The target was a putative nicotinamide riboside kinase from Sordariomyceta.

Target sequence: MPDLDSKEDQNSVGKCPVPDSTIESLKETVKAWGEPGNPGHGLLDSAENPVRLCIFDGFLLYSDTMAVVQPHIDIKLFLRVSYAKAKARREARSGYVTLEGFWEDPPGYVDKIVWPNYVNDHKWMFEDENVEGKVKGEMLKQTNIQTQIGDPDIDMATTLEWAVKVLMQQLPKILSGSSRTAI

Starting nanobody, numbered sequentially along the chain: EVQLVESGGGLVQPGGSLRLSCAASGFTVRFFPIAWFRQAPGKEREGVSGILPLAGSTYYADSVKGRFTISSDNAKNTVYLQMNSLRPEDTAVYYCARDTNFELLEIDEDDADYWGKGTLVTVSS

Structure prediction before any mutation:
């Protein structure tokens, strides 16, 4: 039977697919964003009102059952996926370690469970209910959910760049208090 | 100190082209929405075009779509408005402004916090 240490490796994120040069470039961009005169300056440094960041990561966050958490999320990101890529990534994994033991996907799990649930929970966001097609423009305006435009199979480096840029755009609006603070 | 300095205005014949520049200092243009407005004599100031360089998004008023192109050069901290196929009704003082609304669905002057002094564009034979 497999060793528990071996099973813990199954839960780990694989090696980073983002080139080090991309990460370094993003760090320099974030540093510049924080310089005097720019939107990030002084944003996270207040000892009186320390900023606490919570990353809520989930597969079905925009489903009806998760509607009660939506008002509490300040920045909403939606990462799209094609059927082909979702299936390939999920079926390449050999299992998971959970609190109750080891989990392996039964045969056909992506086709029978994962993808149908993804479609059912997200089709409201898409024109013609096609989750591999275009996002409804009205959905973005009404929900403030940010998603990448174009093909759903965007690579991780491009996705990271996009997510960092969304954060740099939205954090100042959320944290600075747009109202006047002096008379 | 935040400053926006427009240049490139002048007299041009109908059908001609001009390129306006908006040089920024005191902030990094890449991180802010920058918009062009114009005001013709006797008319209200109106939004023309906007860019958010960080997101790569642009906006154009219907009256200028297909004729005007907005762009930025981060190395020069400058935003450009290329104006082609100019018409007499494009005659106006053109202003660049720094915007605080990152959603460029529409350009609203109430969202601008800093303004340039303007550059005059005259389209006349």
């Amino acid at each position: 039977m497999p060793d528990l240490d071996s099973k813990e490796d199954q839960n780990s994120v694989g090696k980073c697919p983002v080139p080090d040069s991309t990460i370094e470039s993003l760090k320099e961009t974030v540093k510049a964003w924080g310089e005097p005169g720019n939107p990030g300056h002084g944003l996270l440094d207040s000892a009186e009102n320390p900023v606490r960041l919570c990353i809520f990561d989930g597969f079905l966050l925009y489903s009806d059952t998760m509607a009660v958490v939506q008002p509490h999320i300040d920045i909403k990101l939606f990462l799209r996926v094609s059927y082909a890529k979702a299936k390939a990534r999920r079926e390449a994994r050999s299992g998971y370690v959970t609190l109750e033991g080891f989990w392996e996907d039964p045969p056909g799990y992506v086709d029978k469970i994962v993808w149908p649930n993804y479609v059912n929970d997200h089709k409201w966001m898409f024109e013609d209910e096609n989750v591999e097609g275009k996002v409804k423009g009205e959905m973005l305006k009404q929900t403030n959910i940010q998603t990448q435009i174009g093909d759903p199979d965007i690579d991780m480096a491009t996705t990271l760049e996009w997510a960092v840029k969304v954060l740099m755009q939205q954090l100042p609006k959320i944290l600075s208090g747009s109202s006047r603070t002096a008379i | 100190e935040v400053q926006l300095v427009e240049s490139g205005g002048g007299l041009v014949q109908p059908g001609g082209s001009l390129r306006l520049s908006c040089a920024a200092s005191g902030f990094t243009v890449r991180f802010f929405p920058i918009a062009w407005f114009r005001q013709a004599p006797g008319k209200e100031r109106e939004g023309v075009s906007g860019i958010l360089p960080l997101a790569g998004s642009t906006y154009y008023a219907d009256s200028v779509k297909g004729r005007f192109t907005i762009s930025s050069d981060n190395a020069k901290n400058t935003v450009y408005l290329q104006m082609n196929s100019l018409r007499p009704e494009d005659t106006a003082v053109y202003y660049c402004a720094r915007d605080t609304n990152f959603e460029l669905l529409e350009i609203d002057e109430d969202d601008a916090d800093y303004w340039g002094k303007g550059t005059l564009v005259t389209v006349s034979s």

All structures and binding effects were predicted by computation, and none was measured experimentally.

## Variant 1: Phe27Trp + Thr28Ile

In the binder's CDR1, Phe27 grazed target Gly37 and Asn38, while Thr28 hydrogen-bonded to Asn38 through both backbone and side chain. Predicted affinity fell sharply, and the starting design remained the parent sequence. The variant could not be placed reliably on the target. Added bulk or the lost hydroxyl may have unsettled CDR1, but the two effects could not be separated.

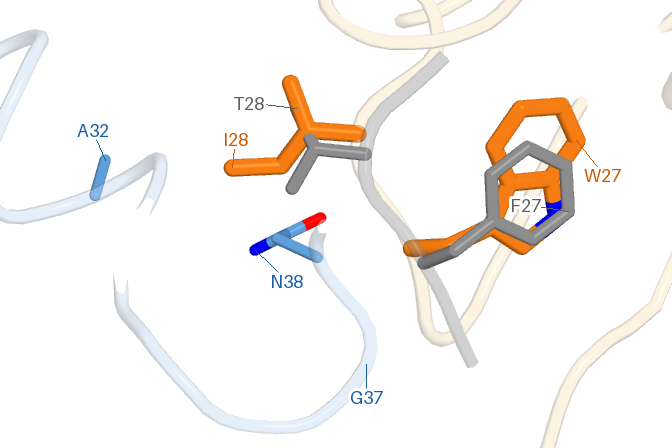
Phe27Trp + Thr28Ile beside target Ala32, Gly37 and Asn38, with old side chains in gray, new ones in orange and target residues in blue. In every panel, a dashed line is a polar contact in that particular model; only those that persist from model to model count as bonds in the text.

## Variant 2: Ala55Tyr + Phe102Leu

Ala55 in CDR2 lay just within reach of target Gln169, and Phe102 in CDR3 brushed Gln169 and Lys173. Predicted affinity was essentially unchanged, so neither substitution was kept. Tyr55 rested against Lys165 and Gln169, and Leu102 met Gln169 with packing and a backbone hydrogen bond. However, binder Leu52 lost its contact with Gln169, which may have offset the gains.

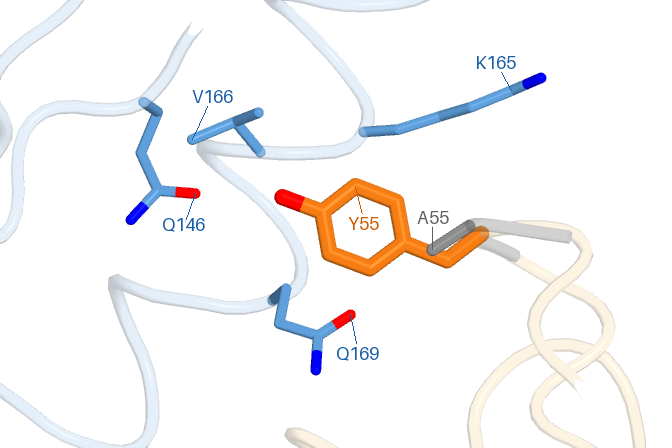
Ala55Tyr with target Gln146, Lys165, Val166 and Gln169.

## Variant 3: Leu52Tyr

Leu52 in CDR2 lay against Gln169 on a target helix. The substitution was predicted to strengthen binding, and this variant became the parent sequence. Tyr52 touched the same glutamine, so no new partner explained the gain. A flat aromatic ring may simply have covered the glutamine side chain better than a branched leucine.

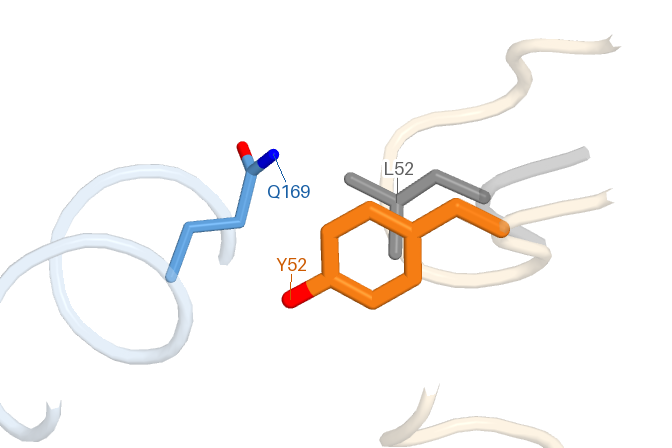
Leu52Tyr next to target Gln169.

## Variant 4: Phe32Tyr

Phe32 in CDR1 sat against Asn38 and Pro39 in a target loop. The variant was predicted to bind about as well as the parent sequence and was not adopted. Tyr32 preserved the packing and added a hydrogen bond to the backbone of target Gly37. Such bonds often gain little because they replace bonds to water.

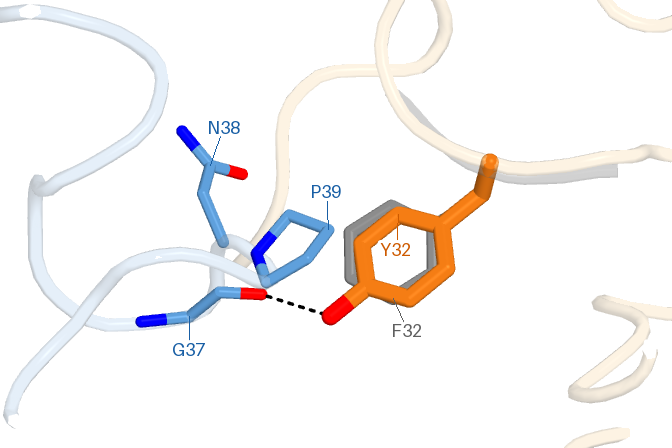
Phe32Tyr alongside target Gly37, Asn38 and Pro39.

## Variant 5: Leu54Val

Leu54 in CDR2 spanned target Lys165, Met168 and Gln169. Predicted affinity dropped steeply, and leucine was retained. Val54 reached only Met168. Although still hydrophobic, valine is one carbon shorter and was probably too small to cover this stretch of helix.

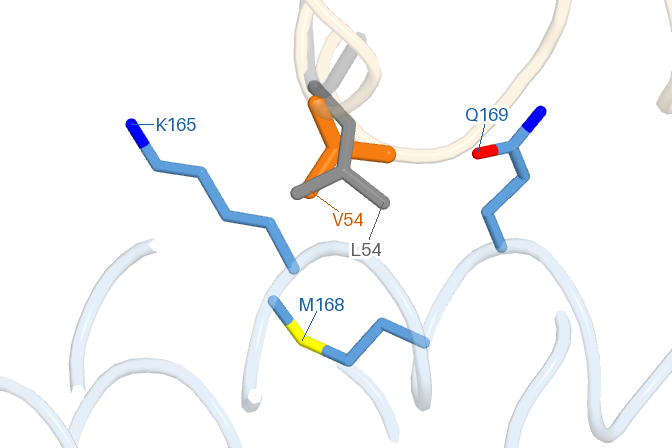
Leu54Val facing target Lys165, Met168 and Gln169.

## Variant 6: Thr28Ile + Phe32Leu

Thr28 hydrogen-bonded to target Asn38, and Phe32 covered Asn38 and Pro39. Together the substitutions were predicted to weaken binding, and both were discarded. Ile28 lay against Asn38 and kept the backbone hydrogen bond but not the side-chain one, while Leu32 touched only Pro39. Elsewhere, binder Phe27 and Arg98 engaged target Gly37, and Phe31 reached Met168. These additions apparently did not make up for the lost ring, the lost hydroxyl or both.

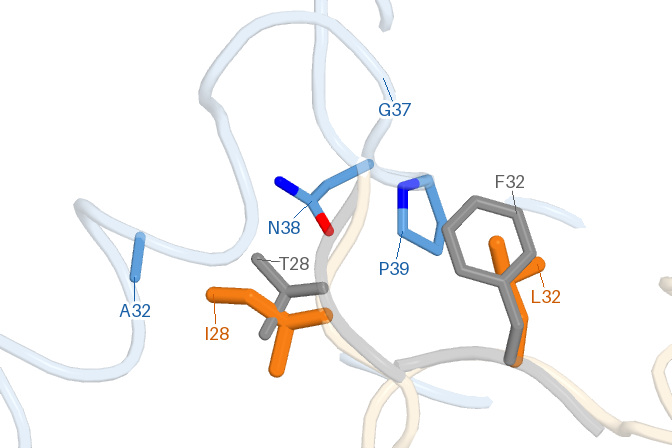
Thr28Ile + Phe32Leu near target Ala32, Gly37, Asn38 and Pro39.

## Variant 7: Leu54Trp + Phe102Leu

Leu54 contacted target Lys165, Met168 and Gln169, and Phe102 now lay against Pro39 and Lys173. This variant was predicted to bind worse, so the parent sequence stood. Trp54 kept leucine's partners and added target Thr29, while Leu102 exchanged Lys173 for Pro172. Binder Phe27, Phe31 and Arg98 gained the same contacts as in variant 6, so a lack of contacts did not explain the decline. Because Phe102Leu had appeared in the neutral variant 2, an oversized tryptophan was the likelier cause, though it was not tested alone.

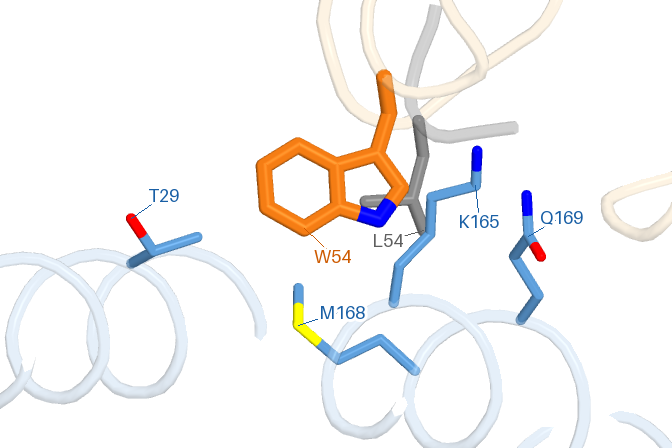
Leu54Trp among target Thr29, Lys165, Met168 and Gln169.

## Variant 8: Phe102Thr

The ring of Phe102 rested on target Pro39 and Lys173. Predicted affinity held roughly steady, and the parent sequence was kept. Thr102 made only a glancing contact with Lys173. Losing so much packing at no evident cost suggested that this ring contributed little.

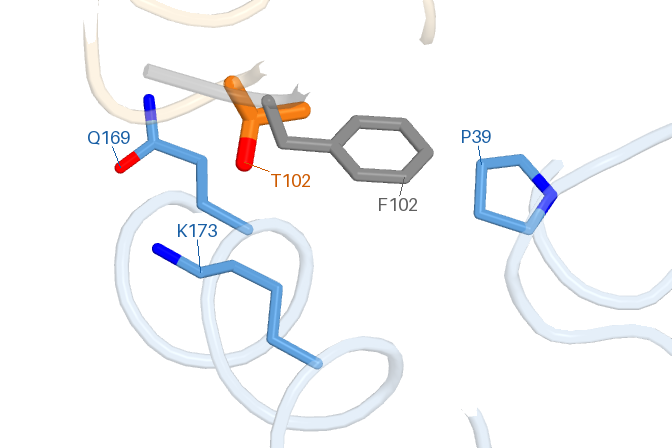
Phe102Thr near target Pro39, Gln169 and Lys173.

## Variant 9: Phe31Tyr + Phe102Gln

Phe31 in CDR1 nestled between Thr29, Ala32 and Trp33 of a target helix and Asn38 and Pro39 of the following loop. Phe102 touched Pro39 and Lys173. The pair was predicted to weaken binding greatly and was dropped. Tyr31 kept the packing and hydrogen-bonded to the backbone of Thr29 and Trp33, while Gln102 retained only Lys173. Since position 102 had tolerated polar threonine, suspicion fell on Tyr31, whose hydroxyl may have been costly to bury. A contribution from Gln102 could not be excluded.

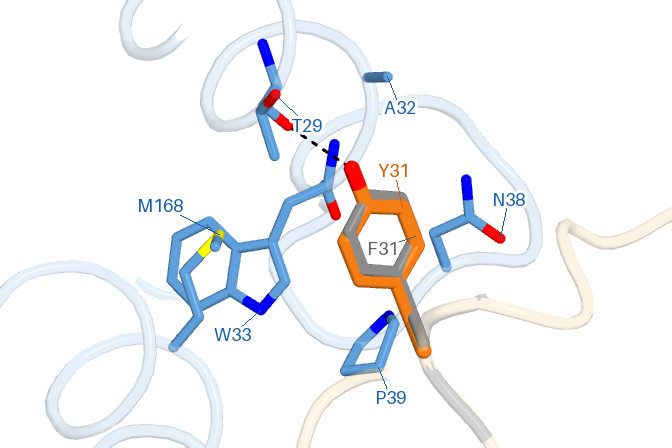
Phe31Tyr surrounded by target Thr29, Ala32, Trp33, Asn38, Pro39 and Met168.

## Variant 10: Gly26Ser + Arg98Asn

Gly26 in CDR1 skimmed target Pro36 and Gly37, and Arg98 in CDR3 also lightly met Gly37. A large fall in predicted affinity left the parent sequence in place. Neither new residue held a consistent contact, and the binder shifted on the target. Glycine permits unusual backbone angles, and an arginine at the base of CDR3 often braces nearby loops, so either substitution could have altered loop shape.

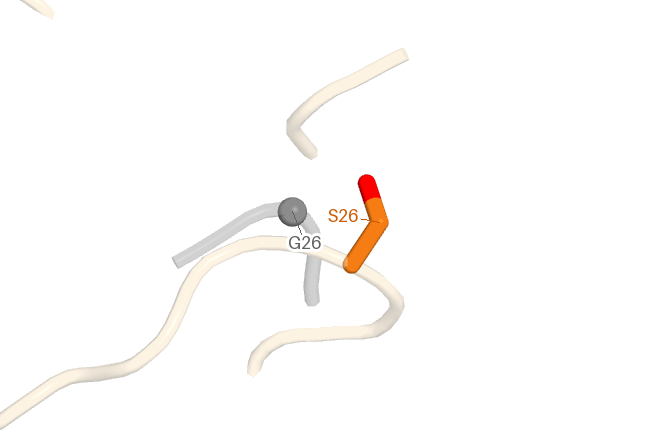
Gly26Ser, with the earlier binder laid onto the new pose and no target residue close enough to draw.

## Variant 11: Gly26Phe + Phe31Ile

Gly26 lay at the edge of target Pro36 and Gly37, while Phe31 occupied the pocket formed by Thr29, Ala32, Trp33, Asn38 and Pro39. The variant was predicted to bind far worse and was set aside. No dependable binding arrangement emerged. Replacing the flexible glycine, removing the ring from the pocket, or both could have been responsible.

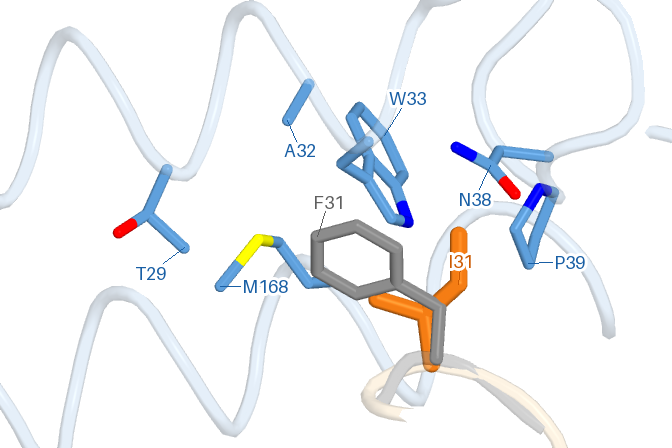
Phe31Ile, with the variant laid onto the earlier design's pose, near target Thr29, Ala32, Trp33, Asn38, Pro39 and Met168.

## Variant 12: Phe31Leu

Here Phe31, in its pocket between target Thr29 and Pro39, was replaced alone. Predicted affinity fell, and phenylalanine stayed. Leu31 still touched Ala32, Trp33, Asn38 and Pro39 but no longer reached Thr29. New backbone hydrogen bonds, from binder Arg98 to target Gly37 and from Phe102 to Gln169, did not compensate. Leucine probably filled the pocket less completely than the ring.

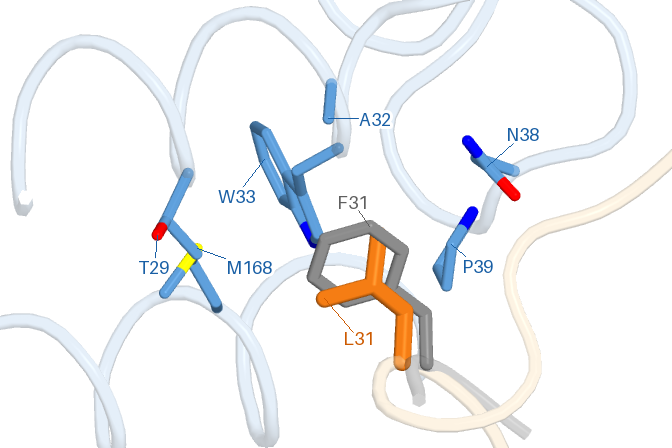
Phe31Leu amid target Thr29, Ala32, Trp33, Asn38, Pro39 and Met168.

## Variant 13: Ala55Leu + Leu105Asp

Ala55 only grazed target Gln169. Leu105 in CDR3, which had touched target Lys141 in the starting design, had no lasting contact in the parent sequence. Predicted affinity rose, and both substitutions joined Tyr52 in the new parent sequence. Leu55 settled against Lys165 and Gln169, Asp105 formed a salt bridge with Lys141, and binder Phe102 gained a backbone hydrogen bond to Gln169. Wider coverage of the helix and charge pairing were both plausible benefits, although Tyr55 had reached the same residues in variant 2 without a net gain. Neither substitution was tested alone.

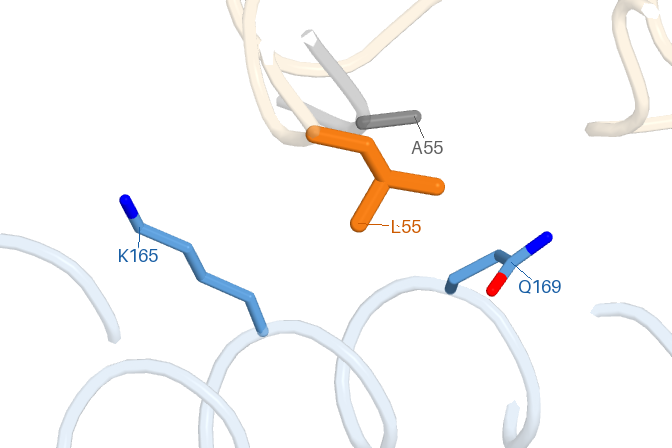
Ala55Leu beside target Lys165 and Gln169.

## Variant 14: Phe31Ser

Phe31 still lay against target Thr29, Ala32, Trp33, Asn38 and Pro39. Serine was predicted to weaken binding severely and was not carried forward. The variant had no trustworthy placement on the target. A small polar side chain would have left the largely nonpolar pocket empty, consistent with Phe31 serving as an anchor.

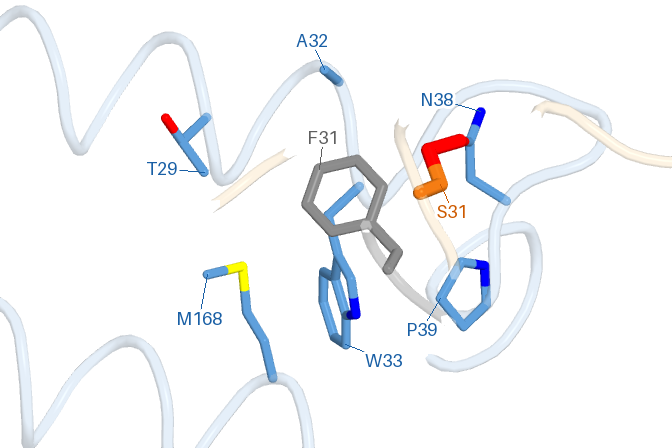
Phe31Ser with target Thr29, Ala32, Trp33, Asn38, Pro39 and Met168.

## Variant 15: Thr28Asn + Phe102Thr

Thr28 hydrogen-bonded to target Asn38, while Phe102 touched Pro39, Pro172 and Lys173 and bonded to Gln169 through its backbone. Predicted affinity hardly moved, and the parent sequence was unchanged. Asn28 kept only the backbone bond to Asn38. Thr102 gave up the ring's contacts but kept the backbone bond, adding packing and a side-chain hydrogen bond to Gln169. Binder Arg30 also bonded to target Thr29. Gains may have balanced losses, or neither original side chain mattered greatly.

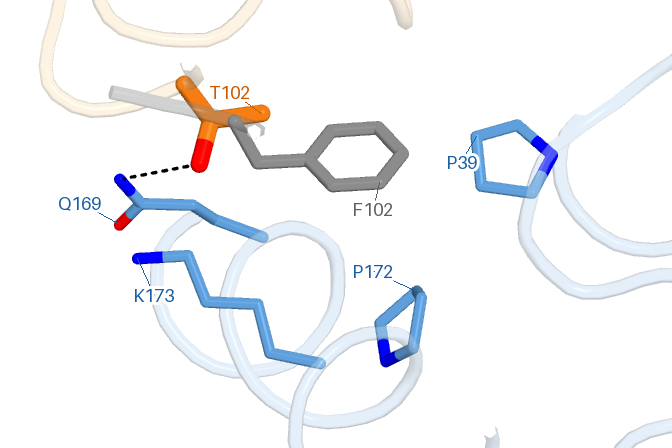
Phe102Thr beside target Pro39, Gln169, Pro172 and Lys173.

## The resulting design

The best design was variant 13, carrying Leu52Tyr + Ala55Leu + Leu105Asp. It was predicted to bind better than the starting nanobody, with moderate confidence in the modelled interface.

Final sequence: EVQLVESGGGLVQPGGSLRLSCAASGFTVRFFPIAWFRQAPGKEREGVSGIYPLLGSTYYADSVKGRFTISSDNAKNTVYLQMNSLRPEDTAVYYCARDTNFELDEIDEDDADYWGKGTLVTVSS

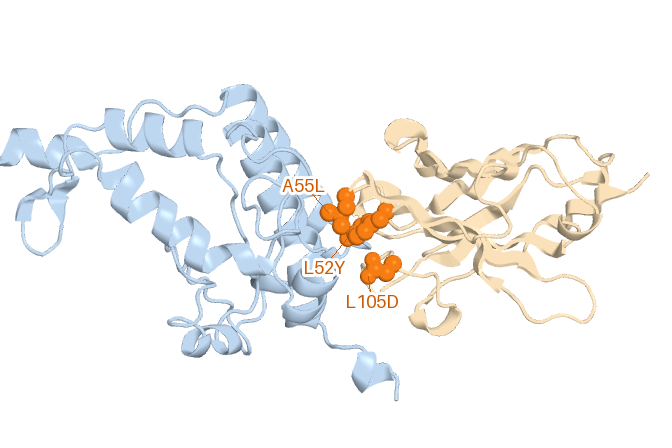
The whole final complex, with the target in pale blue, the binder in pale orange and side chains that differ from the start as orange spheres.

## What the predictions favored

In CDR1, the predictions favored phenylalanine at position 31, anchored in the pocket around target Trp33. Every variant that replaced it fared worse. Position 32 accepted either phenylalanine or tyrosine against target Asn38 and Pro39, and position 28 held Asn38 through its backbone, with threonine or asparagine as the side chain.

In CDR2, they favored coverage of the target helix bearing Lys165, Met168 and Gln169, with tyrosine at 52, leucine at 54 and, less certainly, leucine at 55. In CDR3, acidic residues complemented target lysines: Asp105 paired with Lys141, and Glu103, which was never varied, paired with Lys173. Position 102 was comparatively permissive.

The clearest things to avoid were smaller side chains at 31 and 54. Paired substitutions also argued, less directly, against tyrosine at 31, tryptophan at 27 or 54, isoleucine at 28, leucine at 32 and replacement of Gly26 or Arg98. Overall, the predictions favored well-fitted side chains over simply adding contacts or hydrogen bonds.